Side-chain replacements in a minibinder against a Sphingomonadaceae heme-binding protein

A leucine in a proline-rich loop stood at the centre of the site on the target, a heme-binding protein from Sphingomonadaceae. All structures and outcomes here, however plausible, were computed rather than measured.

Target sequence: MADGASQRAWLIGGGVAGAAVAGVAAWWFTRTETPAYSLVLKDGAIEVRAYGTLPVAEAVHDGERDAALGKGFRALADYIFARSRGGEKIAMTAPVIADRAGDGWRTRFVLPAQYLDLAPPAPATDAVRTMTLAPRRVAAIRFAGRADDALLAEREAVLREWLSGYGLKPTGPAEYAFYNAPLMPGPLRRSEVLLPVSSIY

Starting binder, 79 residues: QKLILTDEEKIEIFLIIYFGIAENGYDPYYIMFQWKEEHGSLDSAENAEDFIEELYDKGNISEEVYDLLMEVLEKIRKR

Here is the predicted structure of the unmutated complex.
Amino acid sequence: MADGASQRAWLIGGGVAGAAVAGVAAWWFTRTETPAYSLVLKDGAIEVRAYGTLPVAEAVHDGERDAALGKGFRALADYIFARSRGGEKIAMTAPVIADRAGDGWRTRFVLPAQYLDLAPPAPATDAVRTMTLAPRRVAAIRFAGRADDALLAEREAVLREWLSGYGLKPTGPAEYAFYNAPLMPGPLRRSEVLLPVSSIY
Amino acid sequence: QKLILTDEEKIEIFLIIYFGIAENGYDPYYIMFQWKEEHGSLDSAENAEDFIEELYDKGNISEEVYDLLMEVLEKIRKR
């Protein structure tokens, strides 16, 4: 190794992608609040989790998934950043959760855990609703990259086959969880397919 | 004419911006969300430069971070 100045220049100019990528991902995930859960089972990229009560804000929009989630994200961002309602901003958490709602799509932000004990601010419009989700068990498969329809379907199929092998049955439709900051490049992106499962275990 | 960034170039610029905003005491999530809503992407050197200039003009990043980002962009433009 050359002197310390040469090493720093190399790390900044030539080597940022490797170690810095891992560091930023770790920093992002450790500083962004995520919902607490009890780990029931882990098998590589697959986990079975027990979630307690979760405070959420949600928006529902018609149409194709990407367009509906874009509208939902904007409505929920307006809510947490207090653009239309004013008052105190709410911290962003991960993940953003998407699932089918009738002929359209529901987008959900999990609110910080303090809102289990505090009423969240009232939304400015009916476009956003706040509520709590009941405790549940969820099977999750985690994966990297940009989550298009084909990748989501492929990952869902893997998770469903895994559940069948363990004798577990989904109790509802798939949900999609996105653990990504705005403008985050594809290689840094993380997503999950979630399948609710019975809590009788 | 737009110069499209490679994945490695996007990652480097994203990381310097994200940490640069955070170390200067601001919320990088909120600021990046606003930029994405107003301008759409960091896919090209031109889009990245526009964001970097806005960040600096608003005091969201230090002069040291600004200078580093502009050096990165200059290197990209010479490839």
């Amino acid at each position: 190794m050359a002197d310390g100045a040469s090493q720093r220049a190399w790390l900044i100019g030539g080597g940022v992608a490797g170690a810095a990528v891992a560091g930023v991902a770790a920093w992002w995930f450790t500083r962004t609040e995520t919902p607490a859960y009890s780990l029931v089972l882990k098998d590589g990229a697959i986990e079975v989790r027990a979630y307690g009560t979760l405070p959420v804000a949600e928006a529902v929009h018609d149409g194709e998934r990407d367009a509906a989630l874009g509208k939902g994200f904007r409505a929920l961002a307006d809510y947490i950043f207090a653009r239309s309602r004013g008052g105190e901003k709410i911290a962003m958490t991960a993940p953003v959760i998407a699932d089918r709602a009738g002929d359209g799509w529901r987008t959900r932000f999990v609110l910080p855990a303090q809102y289990l004990d505090l009423a969240p601010p009232a939304p400015a419009t009916d476009a956003v609703r706040t509520m709590t989700l009941a405790p549940r068990r969820v099977a999750a498969i985690r994966f990297a990259g940009r989550a298009d329809d084909a990748l989501l379907a492929e990952r869902e199929a893997v998770l469903r086959e895994w559940l069948s092998g363990y004798g577990l049955k989904p109790t509802g439709p798939a949900e999609y969880a996105f653990y990504n900051a705005p403008l985050m490049p594809g290689p840094l992106r993380r997503s999950e397919v979630l399948l609710p499962v019975s809590s009788i275990y | 004419q737009k110069l499209i960034l490679t994945d490695e170039e996007k990652i480097e610029i994203f990381l310097i911006i994200y940490f640069g905003i955070a170390e200067n005491g601001y919320d990088p999530y909120y600021i990046m969300f606003q930029w994405k809503e107003e301008h759409g992407s960091l896919d090209s050197a031109e889009n990245a430069e526009d964001f970097i200039e806005e960040l600096y003009d608003k005091g969201n990043i230090s002069e040291e971070v600004y200078d580093l980002l502009m050096e990165v962009l200059e290197k990209i433009r010479k490839r």

In the starting model, binder Phe14, Met32, Lys36 and Leu42 gathered around that leucine, target Leu183. Each mutant was built from and compared with the reference, meaning the best design up to that point.

Mutant 1. Phe33Lys and Leu68Gln in the binder were predicted to strongly disfavor binding. Phe33, on helix 2, had rested against target Phe73, Ala77, Phe81 and Pro182, and Leu68, on helix 4, against target Ile12. The mutant found no reliable placement, plausibly because both replacements put polar groups against nonpolar surfaces.

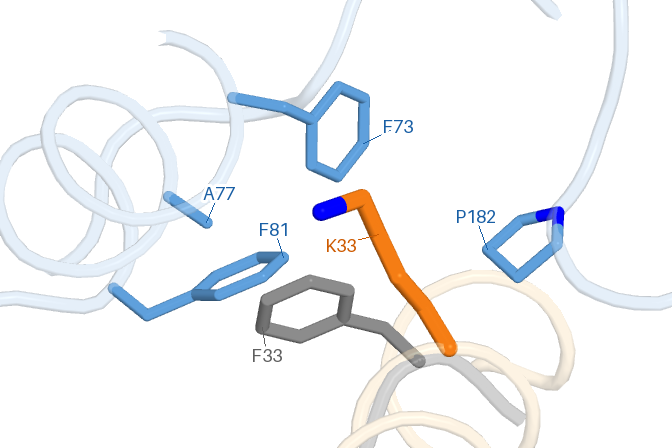
Phe33Lys overlaid on the reference pose near target Phe73, Ala77, Phe81 and Pro182, with the old side chain gray, the new one orange and target residues blue. These views use one predicted model apiece and draw its polar contacts as dashes; the text follows the consensus of the predictions, so the two can differ.

Mutant 2. Bearing Ile4Met and Tyr29Trp, the binder was predicted to bind more strongly. On helix 2, Trp29 kept the tyrosine's contacts with target Met92, Ala181 and Pro182 and traded Trp28 for Asn180. Loop position 4 had no lasting contact in either form, so the broader indole ring seemed the likelier contributor, though it was not tested alone. This mutant became the reference.

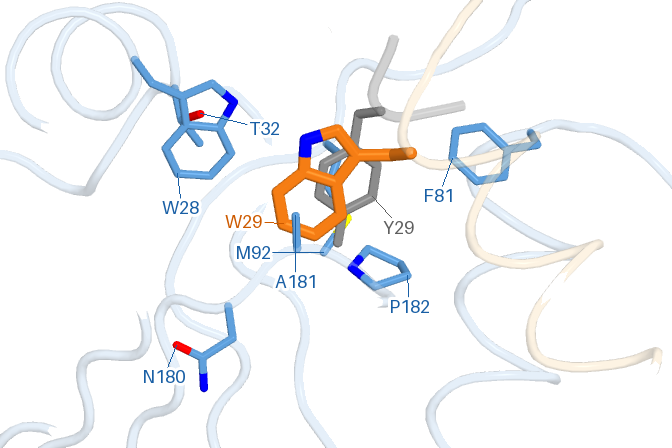
Tyr29Trp among target Trp28, Met92, Asn180, Ala181 and Pro182.

Mutant 3. The binder carrying Tyr30Gln and Leu42Ile underperformed the reference in predicted binding. Tyr30, on helix 2, had touched target Phe81 and hydrogen-bonded to Arg83, whereas glutamine kept only Phe81. In a binder loop, Ile42 lost the leucine's hold on target Leu183. Either loss could have mattered.

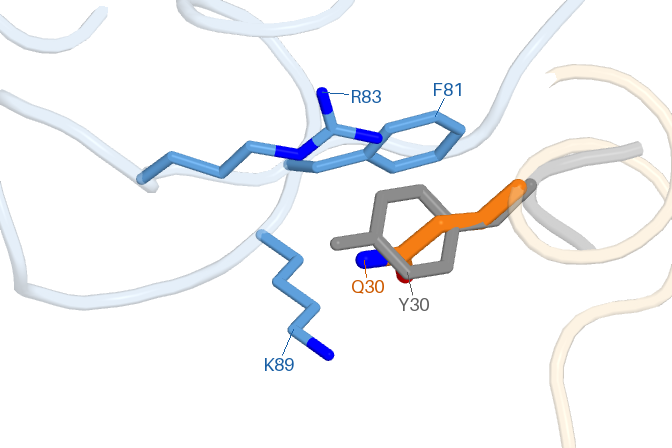
Tyr30Gln beside target Phe81 and Arg83.

Mutant 4. Carrying Glu12Ser, Tyr30Asp and Glu37Trp, the binder was expected to attach far less firmly, and it could not be placed with confidence. Glu12, on helix 1, had only grazed target Val16, but Tyr30 had engaged target Phe81 and Arg83, and Glu37, on helix 2, had formed a salt bridge with target Arg74. The two helix 2 replacements were therefore the likelier causes.

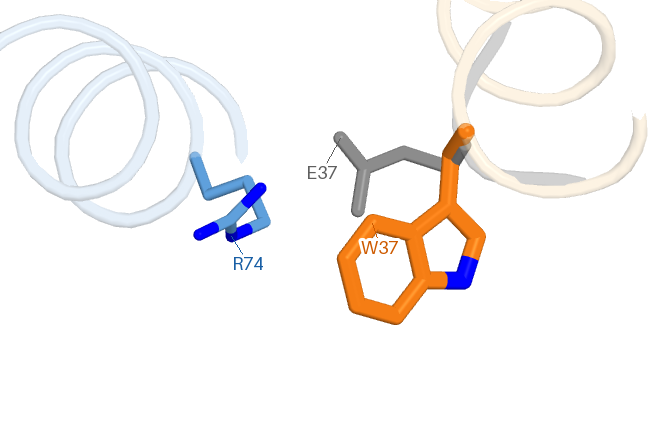
Glu37Trp overlaid on the reference pose near target Arg74.

Mutant 5. Once Tyr30His and Leu42Ile were introduced, binding was expected to decrease sharply. No dependable complex remained to show what became of the contacts with target Phe81, Arg83 and Leu183. Only position 30 differed from mutant 3, so histidine suited this background less than glutamine, for reasons the contacts did not reveal.

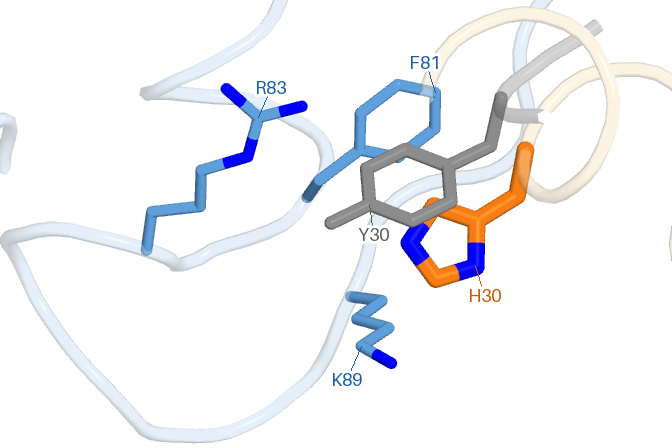
Tyr30His beside target Phe81 and Arg83.

Mutant 6. Phe14Ile and Phe19Val, both on helix 1, heavily disfavored modelled binding. Phe14 had spanned target Leu183, Met184, Pro185 and Leu188, while Phe19 had lain against target Trp27 and Trp28. The binder's placement became uncertain, perhaps because small, branched side chains could not cover the same surface as the rings.

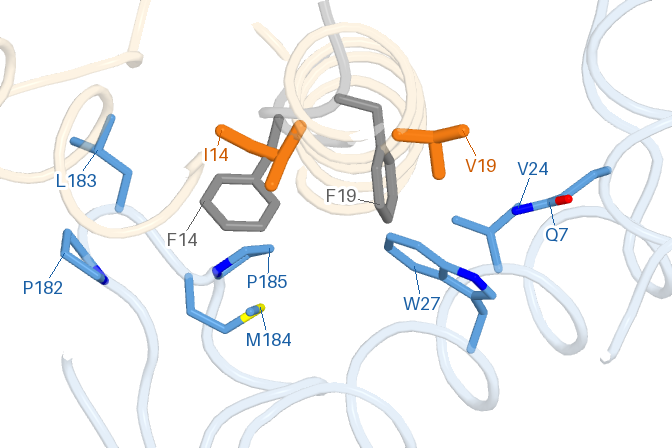
Phe14Ile and Phe19Val near target Trp27, Leu183, Met184 and Pro185.

Mutant 7. With Lys10Ala and Phe19Lys, the binder was computed to bind more strongly. On helix 1, Ala10 still touched target Pro185, and Lys19 kept target Trp27 while losing Trp28. These contacts did not explain the gain, although alanine generally suits a helix and lysine tolerates solvent better than phenylalanine. Both replacements passed into the reference.

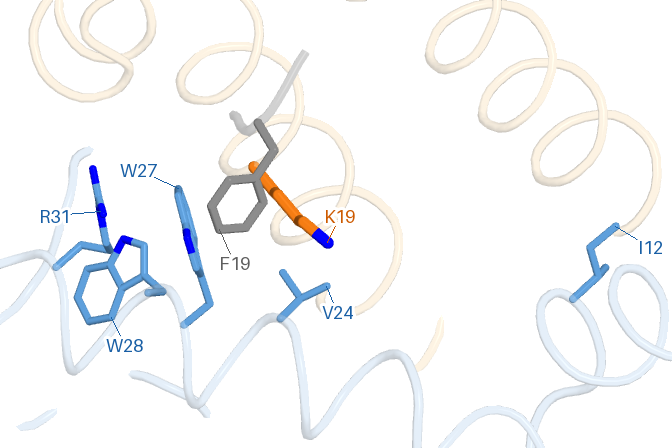
Phe19Lys near target Trp27 and Trp28.

Mutant 8. The binder carrying Glu12Lys and Glu71Lys roughly matched the reference in predicted binding. Position 12 gave up glancing contacts with target Leu11 and Ile12, and position 71, on helix 4, lost a salt bridge to target Arg8. These interactions apparently counted for little, and the reference was retained.

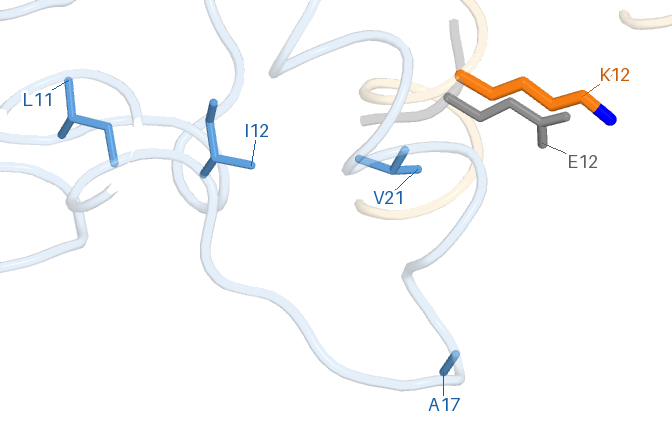
Glu12Lys near target Leu11 and Ile12.

Mutant 9. Carrying Tyr18Met and Glu37Asn, the binder was predicted to attach much less firmly. On helix 1, Met18 stayed against target Trp28 but lost the tyrosine's contact with Ala181, and neutral Asn37 lost the salt bridge to target Arg74. New contacts from binder Phe14 and Trp29 to target Trp28 evidently did not compensate.

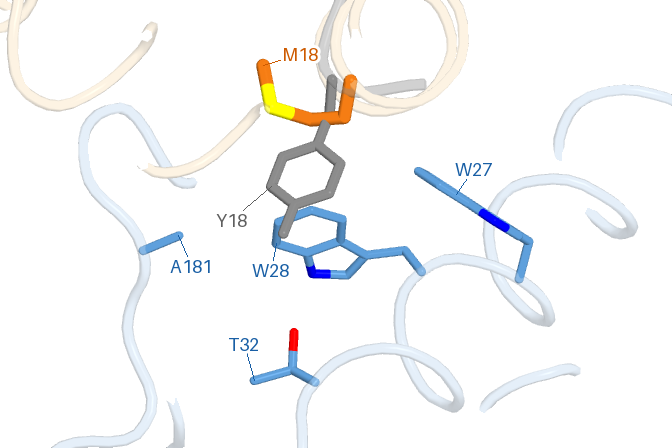
Tyr18Met near target Trp28 and Ala181.

Mutant 10. With Tyr18Trp, Ala22Val and Tyr30Arg in place, binding was expected to increase. Trp18 preserved the contacts with target Trp28 and Ala181, position 22 on helix 1 still made no stable contact, and Arg30 kept target Phe81 but not Arg83. Elsewhere, binder Trp29 gained a hydrogen bond to target Thr32, and Phe33 gained contact with target Ala77. The benefit may have come from this resettling, with no single replacement isolated. All three entered the reference.

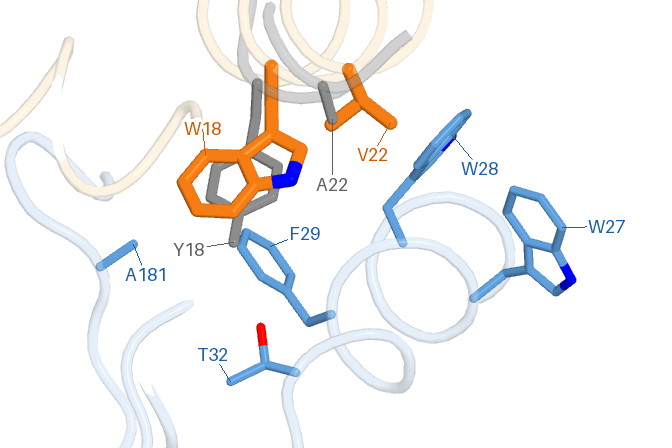
Tyr18Trp and Ala22Val near target Trp27, Trp28, Thr32 and Ala181.

Mutant 11. Leu15Val and Glu37Leu were computed to strongly disfavor binding. Position 15, on helix 1, shifted from target Leu188 to Val16, Ala20 and Val24. Leu37 exchanged the salt bridge for packing against target Phe73, Arg74 and Ala77, plus a backbone hydrogen bond to Arg74. Binder Trp29 meanwhile lost target Thr32 and Asn180. The added nonpolar contacts seemed a poor substitute for those displaced.

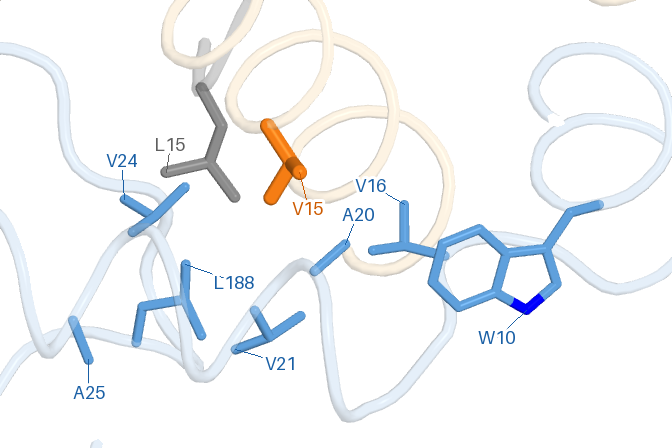
Leu15Val among target Val16, Ala20, Val24 and Leu188.

Mutant 12. Bearing Ile11Val and Glu37Arg, the binder was predicted to bind less strongly. Val11, on helix 1, retained target Pro185, Pro187 and Leu188. Arg37 lost the pairing with target Arg74 and brought a positive charge close to target Arg83, making the charge reversal the more probable cause.

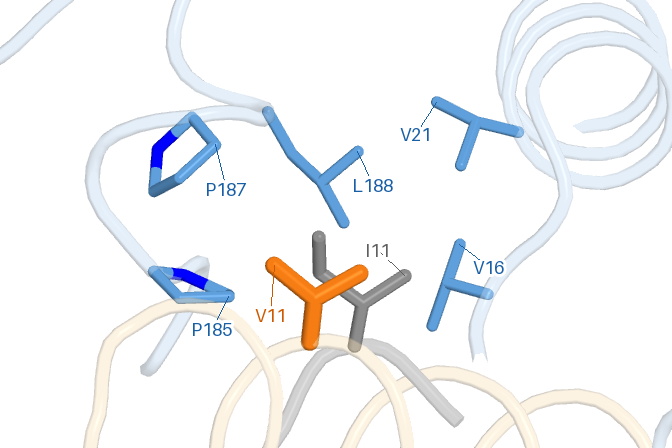
Ile11Val near target Pro185, Pro187 and Leu188.

Mutant 13. The binder carrying Phe14Ile and Glu37Ser fell far short of the reference in modelled binding, with no trustworthy bound arrangement. It lacked both the ring that had covered target Leu183, Met184, Pro185 and Leu188 and the carboxylate that had paired with target Arg74. Their shares of the loss could not be separated.

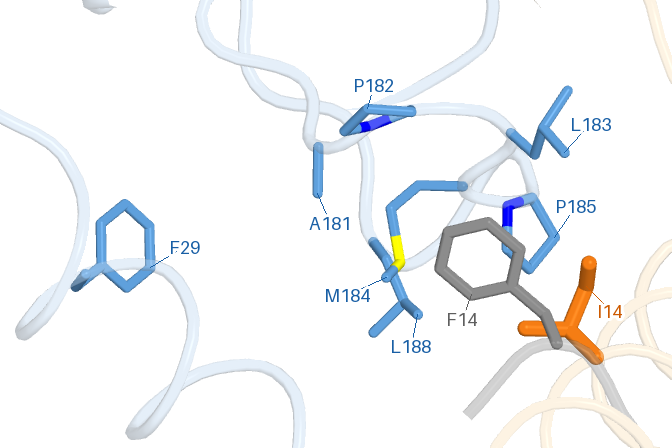
Phe14Ile near target Leu183, Met184, Pro185 and Leu188.

Mutant 14. Carrying Lys19Arg, Phe33Tyr and Glu71Tyr, the binder was expected to attach less firmly. Lys19, which by now hydrogen-bonded to target Gln7 and touched Trp28, gave way to an arginine against target Phe29. Tyr33 kept target Phe73, Ala77 and Pro182 but lost Arg74, and position 71 had no steady contact before or after. The added hydroxyl at 33 may have fitted poorly in this largely nonpolar patch.

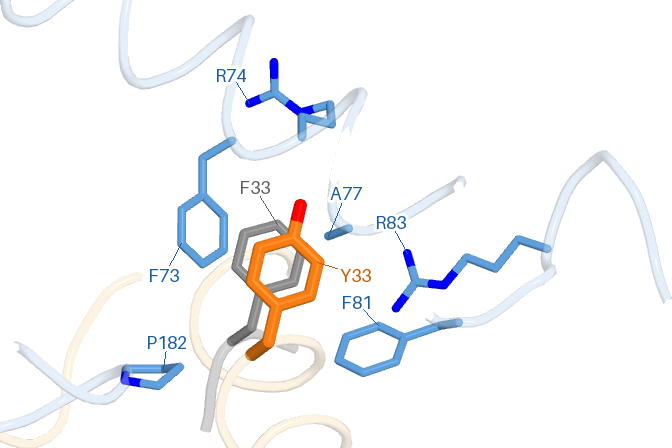
Phe33Tyr among target Phe73, Arg74, Ala77 and Pro182.

Mutant 15. Once Phe14Met and Lys36Phe were made, predicted binding dropped steeply, and no well-defined complex emerged. Phe14 had covered target Leu183 and its loop neighbors, while Lys36, on helix 2, had lain along target Pro182 and Leu183. Methionine may have lacked the flat face needed at 14, or a rigid ring may have crowded the loop at 36.

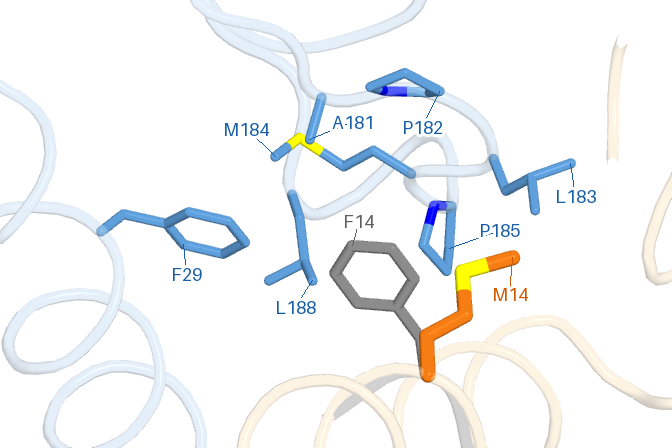
Phe14Met overlaid on the reference pose near target Leu183, Met184, Pro185 and Leu188.

Mutant 16. Lys19Arg and Lys75Glu had a roughly neutral influence on predicted binding. Arg19 lost target Gln7 and Trp28, while Glu75, on helix 4, came just within reach of target Arg8, which also gained a salt bridge from binder Glu12. These changes may have cancelled out or each mattered little. Neither replacement was kept.

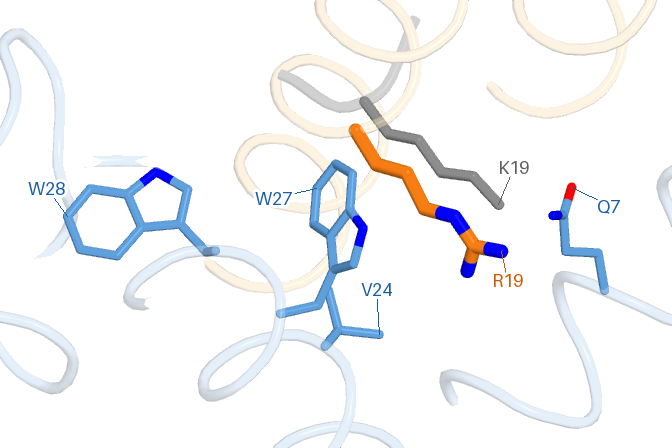
Lys19Arg near target Gln7 and Trp28.

The best design overall was mutant 10, with far better predicted binding than the start. It carried Ile4Met, Lys10Ala, Tyr18Trp, Phe19Lys, Ala22Val, Tyr29Trp and Tyr30Arg, and its interface was modelled with confidence.

Final binder: QKLMLTDEEAIEIFLIIWKGIVENGYDPWRIMFQWKEEHGSLDSAENAEDFIEELYDKGNISEEVYDLLMEVLEKIRKR

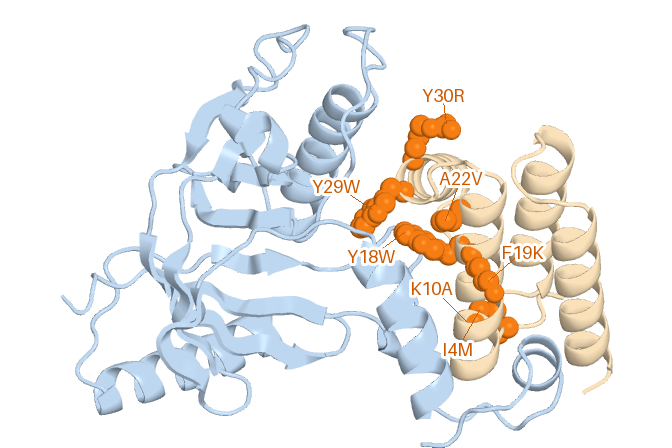
The whole final complex, with the target pale blue, the binder pale orange and side chains that differ from the start as orange spheres.

The predictions favored a binder that wrapped the target's Asn180 to Leu188 stretch in nonpolar surface. Binder Phe14, Met32, Trp35, Leu42, Phe51 and the long chain of Lys36 surrounded target Leu183, while binder Ile11 and Leu15 met target Leu188. Large aromatics were favored at binder positions 18 and 29, both reaching target Ala181, as were phenylalanine at 33 against target Phe73 and glutamate at 37 opposite target Arg74. Binder positions 10, 19 and 30 accepted alanine, lysine and arginine, respectively.

The predictions weighed against removing the ring at 14, adding polarity at 33, or placing glutamine, histidine or aspartate at 30. Every mutant that gave up the negative charge at 37 also fared worse. Because replacements always came in combination, these preferences remained inferences, best supported for Phe14 and Glu37.